# Editing a helical minibinder against a bacterial N-acetyltransferase domain

The binder covers a surface built from helix, strand and loop residues of a bacterial N-acetyltransferase domain-containing protein. This patch mixes nonpolar side chains with charged and polar ones.

Target sequence: MKVKLIKLTNDYQEELAEMLSEWKRDQEIHHTNRSPSAIFRHDYHDFDDYLAKLENRVERDGRVPESVFFLLDEERDRLVGAVTIRHYLTDSLLQTGGHIATGIRPSERRKGYATEMIRLALIECQKLGISKVLMTCDKENVGSAKSIMKNGGLLENEFVNSEGQIEQRYWISVH

Starting binder, 63 residues: MPITRERLYAEFFDPANAAFLAYLAAKGGRGDPAAADRAWRRFDRLLDRFVELDEELRREEEQ

Co-folded model of the target and the binder:
Amino acid sequence: MKVKLIKLTNDYQEELAEMLSEWKRDQEIHHTNRSPSAIFRHDYHDFDDYLAKLENRVERDGRVPESVFFLLDEERDRLVGAVTIRHYLTDSLLQTGGHIATGIRPSERRKGYATEMIRLALIECQKLGISKVLMTCDKENVGSAKSIMKNGGLLENEFVNSEGQIEQRYWISVH
Amino acid sequence: MPITRERLYAEFFDPANAAFLAYLAAKGGRGDPAAADRAWRRFDRLLDRFVELDEELRREEEQ
């Protein structure tokens, strides 16, 4: 598997549009939450504006600074997922959400991309000076739990969220 | 016979966590590289099996 994290550029406008169109259709059919939320926040049809607003470099509108990366399958030149890294935690993010939010393109799921994407994101966390990384997932999302644990996530606790679901909180030490 | 969710966690999830802790201990400066490899493989197998069995249970619950 040859993948890397990239920052989005104009060169990927068409590929991004295809990925997000597929993803939005999947979310409408299955009524799932949009993760990572940052890649869906702005209209990608105005691509220059989308790129300009994709990342928060400073705290803005109640959101912490957040880096946004896309997972590129190098052999196919295909975007297969996205990951965002919040540079620090608020009280809310410390409870749920954490540092890293992930998503895999619907057609590319269950191929091991999530595990590899988290590994690459932890390298980016190290560069940001984040040595203890929090990730959360719904307990029933065992695929996410597996990907986190395979990256060295240790379960701290579980709690019932505002929607009545059991969430798990994992800590990953990065050196 | 379908495994219960309680047994699924007790027999696969919890032992996977323990195997990962054993991997960390064996990987350290006093560790045995072969023991670390065995602990990692046990961790990996248990976690993969946990996910497989959970998927089977979800399919059964949907029918």

All structures and binding effects described here are computed, not measured. Each design is made from, and compared with, the reference, meaning the best design so far. The first reference is the starting binder, which has no reliably predicted position on the target.

## Design 1

Problem: What does Y9->E, in the binder's first helix, do to predicted affinity?

Solution: Predicted affinity is lower, so the edit is dropped. An aromatic ring gives way to a negative charge, but neither binder can be placed with confidence, and no contact explains the loss.

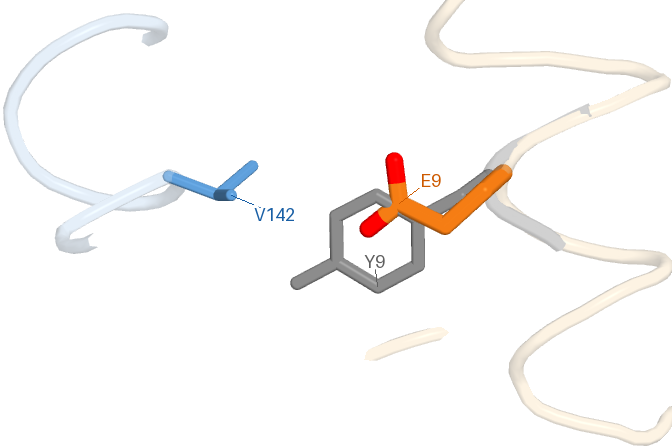
Y9->E near target V142, with the old binder overlaid on the new pose; the old side chain is gray, the new one orange and the target's residues blue. Dashes in these pictures mark polar contacts in a single prediction; the description keeps to bonds found in a majority of the models.

## Design 2

Problem: How does the binder fare with D48->T in its second helix?

Solution: The edit is predicted to be harmful and is left behind. The binding position stays uncertain. Losing the negative charge may matter, as may threonine's modest tendency to form helices.

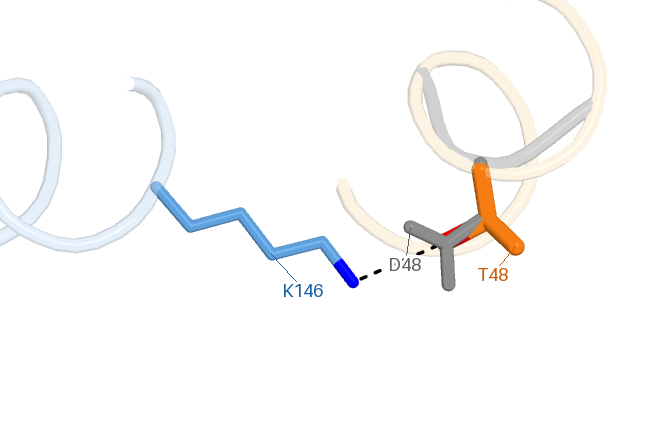
D48->T near target K146, with the old binder overlaid on the new pose.

## Design 3

Problem: Y9->L/F50->S removes an aromatic ring from each binder helix. What follows?

Solution: The pair lowers predicted affinity, and the reference stands. Less nonpolar surface is a possible cause, though there are no dependable contacts to check and the two edits cannot be separated.

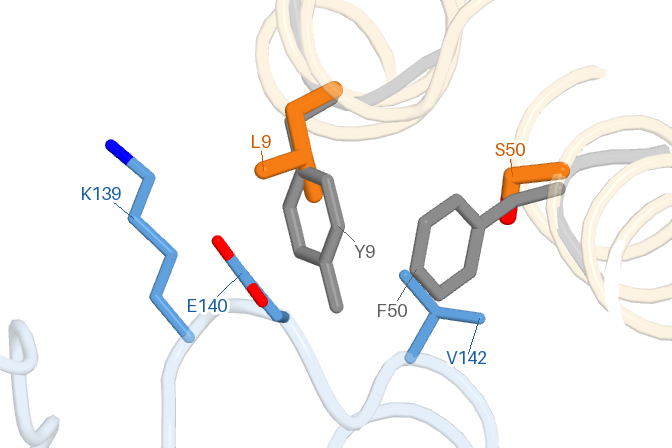
Y9->L/F50->S with target K139, E140 and V142, the old binder overlaid on the new pose.

## Design 4

Problem: L47->E/D54->M adds an acid at one site in the binder's second helix and removes one at another. Is the exchange helpful?

Solution: It is predicted to be harmful and is discarded. Net charge is unchanged, which suggests that the placement of charged and nonpolar groups matters. The complex is too uncertain to say more.

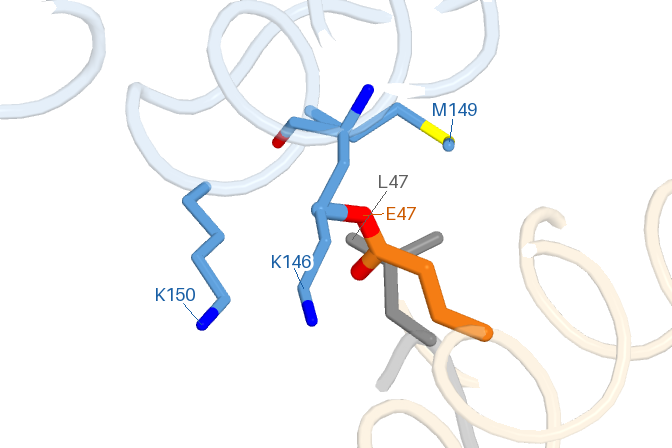
L47->E with target K146, M149 and K150.

## Design 5

Problem: What happens with D48->S, which puts a small, neutral side chain in the binder's second helix?

Solution: Predicted affinity is lower, so D48 stays. Contacts remain unresolved, but serine and threonine both lack aspartate's charge, making its loss a plausible shared cause.

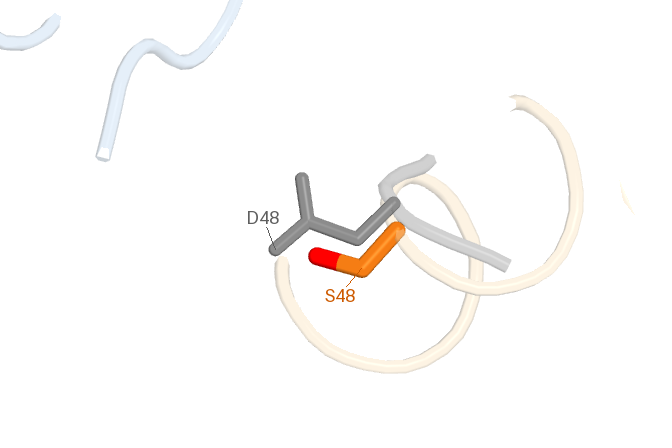
D48->S with the old binder overlaid on the new pose and no target residue near enough to draw.

## Design 6

Problem: F13->Y adds a hydroxyl to a ring in the binder's first helix. What is the effect?

Solution: The addition is predicted to be harmful, and F13 is retained. A hydroxyl can be costly to bury without a hydrogen-bond partner, but with neither binder reliably placed, this is conjecture.

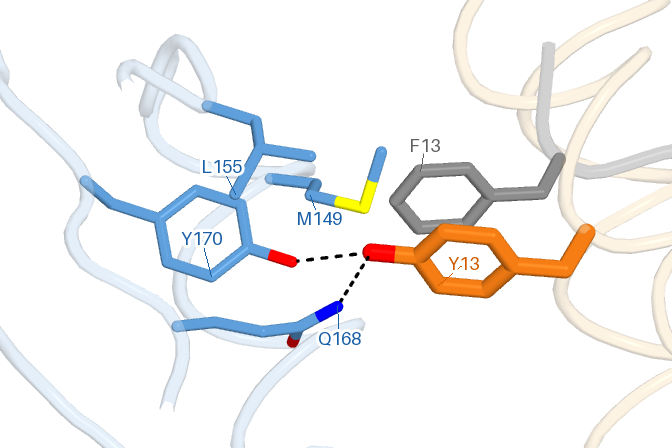
F13->Y with target M149, L155, Q168 and Y170.

## Design 7

Problem: N17->R/R58->E adds a positive charge to the binder's first helix and reverses one in the second. How does it compare?

Solution: This design has lower predicted affinity and is set aside. It finds no clear position on the target, so contacts cannot show which edit is responsible.

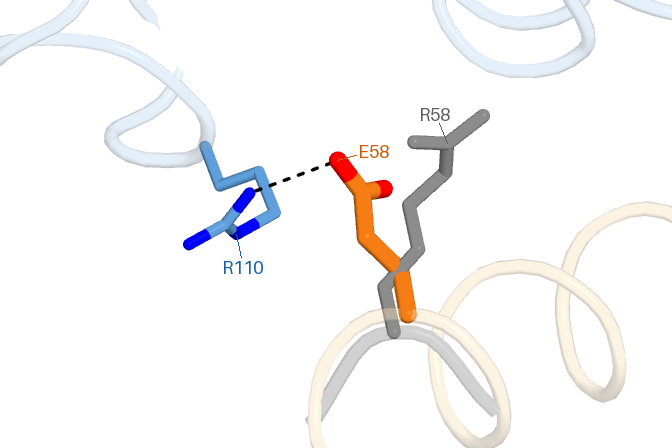
R58->E near target R110, with the old binder overlaid on the new pose.

## Design 8

Problem: What comes of L21->V/D48->N, which shortens a side chain in the binder's first helix and neutralizes one in the second?

Solution: Predicted affinity is lower, and neither edit is kept. Placement is still uncertain. The result fits a preference for charge at binder position 48, although the valine could also account for it.

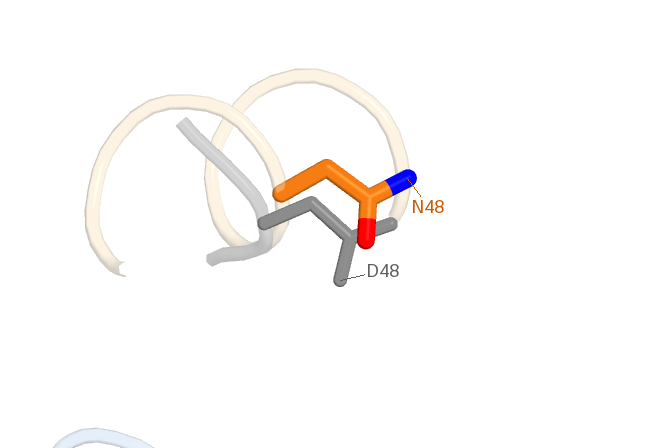
D48->N with the old binder overlaid on the new pose and no target residue within drawing range.

## Design 9

Problem: R58->K swaps one positive side chain for another late in the binder's second helix. Does it matter?

Solution: Predicted affinity is far higher, and this design becomes the reference. The binder, previously of uncertain position, now docks with confidence, and its K58 donates a hydrogen bond to the backbone of target E140. Lysine's compact amino group may fit against this loop more easily than arginine's broad guanidinium, though one bond may not explain so large a gain.

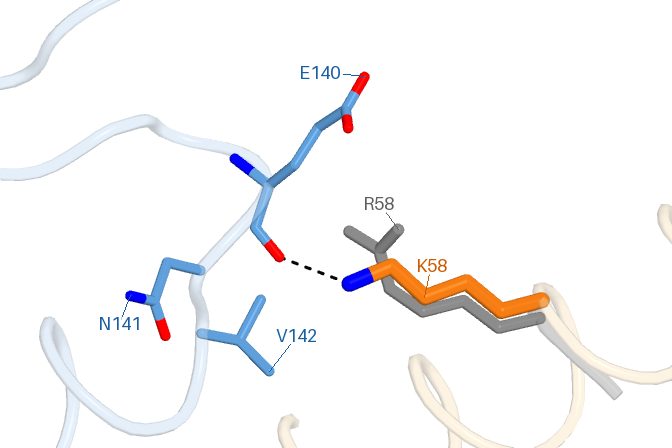
R58->K with target E140, N141 and V142.

## Design 10

Problem: How does L21->R, a new charge in the binder's first helix, change the prediction?

Solution: It is predicted to be very harmful, so L21 stays. Both leucine and arginine rest against target L154, so the contacts alone do not explain the drop. Holding a charge beside this nonpolar strand residue is probably unfavorable.

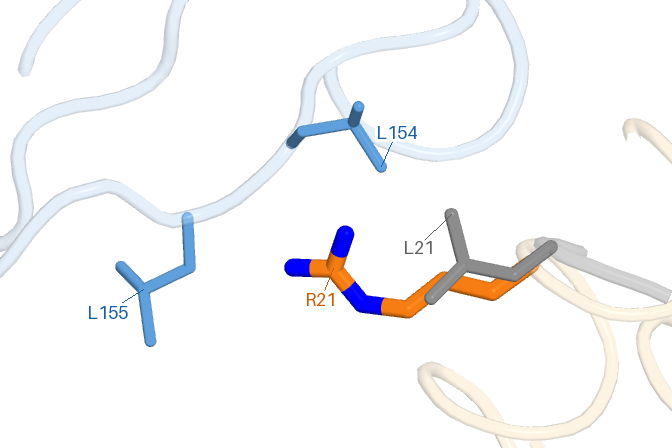
L21->R with target L154 and L155.

## Design 11

Problem: What does an added acid, A34->E, do in the binder's second helix?

Solution: The edit is predicted to be harmless, with about the same result as the reference, and is not carried forward. Neither side chain makes lasting contact with the target, which likely explains the tolerance.

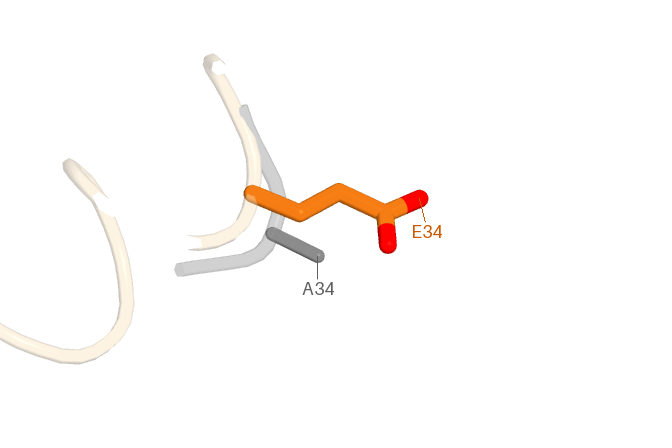
A34->E, with no target residue close enough to show.

## Design 12

Problem: L47->I/V51->L reshapes two nonpolar side chains in the binder's second helix. What is the outcome?

Solution: Predicted affinity is far lower, and the pair is rejected. In the reference, binder L47 lies against target K146, M149 and K150, while binder V51 meets target V142 and K146. The edited binder loses its defined position. This target helix seems to need a particular shape as well as nonpolar character, but either edit could be the cause.

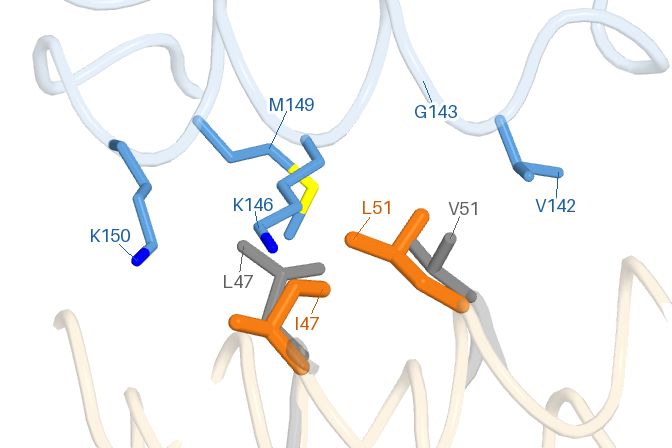
L47->I/V51->L overlaid on the earlier pose, with target V142, G143, K146, M149 and K150.

## Design 13

Problem: F20->L/W40->F shrinks an aromatic side chain in each binder helix. How does the design fare?

Solution: The pair is predicted to be very helpful and joins K58 in the new reference. Binder F20 touches target G152 and L154; L20 keeps both and also reaches target M149. Binder W40 only grazes target K150, and F40 has no persistent contact. Elsewhere, binder L24 now meets target L154. Leucine may let the first helix settle closer, but neither edit is tested alone.

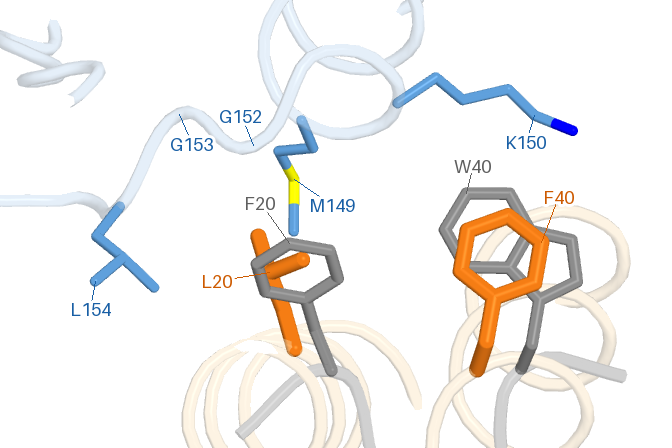
F20->L/W40->F with target M149, K150, G152, G153 and L154.

## Design 14

Problem: What results from A16->S/L20->G, both in the binder's first helix?

Solution: Predicted affinity is much lower, leaving the reference unchanged. Binder A16 only brushes target M149, whereas L20 covers target M149, G152 and L154. The edited binder has no reliable placement. Glycine removes that side chain and may loosen the helix, although serine could contribute too.

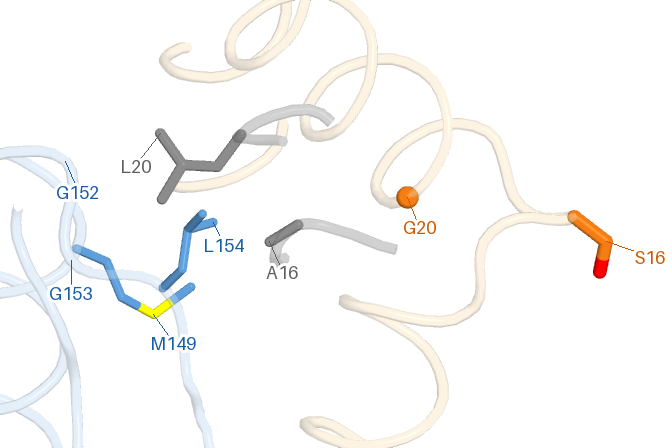
A16->S/L20->G overlaid on the earlier pose, with target M149, G152, G153 and L154.

## Design 15

Problem: L47->E/E55->D introduces one acid and shortens another in the binder's second helix. Which way does the prediction go?

Solution: The edits are predicted to be very harmful and are dropped. In the reference, binder L47 nestles against target K146, M149 and K150, and binder E55 forms a salt bridge with target R110. After editing, the docking is uncertain. Leucine probably uses the methionine and the lysines' hydrocarbon stems, which suit glutamate poorly despite the nearby positive charges. Aspartate may also fall short of R110.

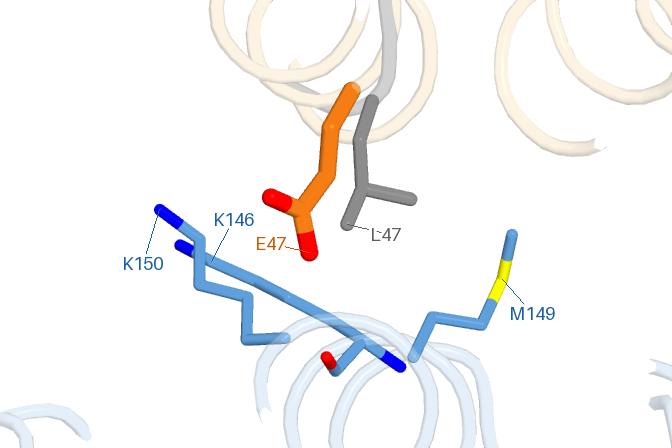
L47->E overlaid on the earlier pose, with target K146, M149 and K150.

## Design 16

Problem: What is the effect of F13->V, a smaller nonpolar residue in the binder's first helix?

Solution: Valine gives far lower predicted affinity, so F13 remains. The ring sits against target M149 and L155, and without it the binder cannot be confidently placed. Taken with the tyrosine result, this suggests a site that favors a large, fully nonpolar side chain.

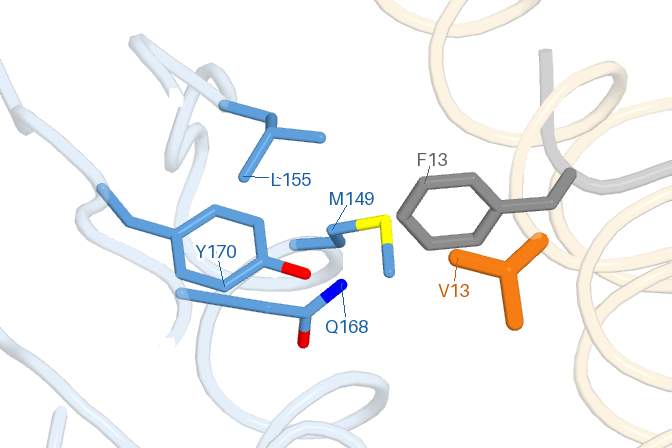
F13->V with target M149, L155, Q168 and Y170.

## Design 17

Problem: L20->V/L47->A trims a leucine in each binder helix. What happens?

Solution: Predicted affinity is far lower, and the reference holds. Both leucines touch target M149, with L20 also on target G152 and L154, and L47 on target K146 and K150. The trimmed binder has no well-defined position, perhaps because one or both shorter side chains leave gaps.

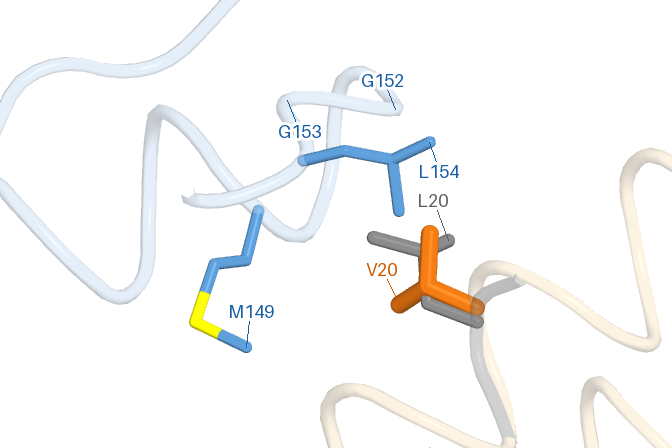
L20->V overlaid on the earlier pose, with target M149, G152, G153 and L154.

## What this target wants from a binder

The best overall is design 13, carrying F20->L/W40->F/R58->K, with a confidently modelled interface and far higher predicted affinity than the start.

Final sequence: MPITRERLYAEFFDPANAALLAYLAAKGGRGDPAAADRAFRRFDRLLDRFVELDEELKREEEQ

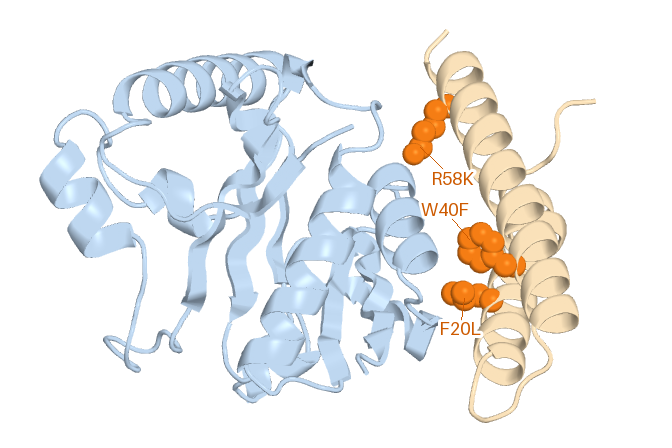
The whole final complex, with the target pale blue, the binder pale orange and side chains that differ from the start as orange spheres.

The predictions favor a closely fitted nonpolar core. On the binder's first helix, that means phenylalanine at 13 against target M149 and L155, and leucines at 20, 21 and 24 around target L154. On the second, L47 and F43 meet target M149 and K150, while F50 and V51 cover target V142. Binder D54 also rests on V142, and binder Y9 on target K139.

Around this core, the favored design places lysine at binder position 58 by the backbone of target E140. Its acids form salt bridges, D44 and D48 with target K150 and E55 with target R110. Binder L24, F43 and D44 are never edited, so their roles rest on modelled contacts alone.

The predictions disfavor valine or tyrosine at binder position 13, arginine at 21, glutamate at 9 and loss of the acid at 48. Paired edits also suggest avoiding side chains smaller than leucine at 20, and any shrinking, charging or reshaping of L47.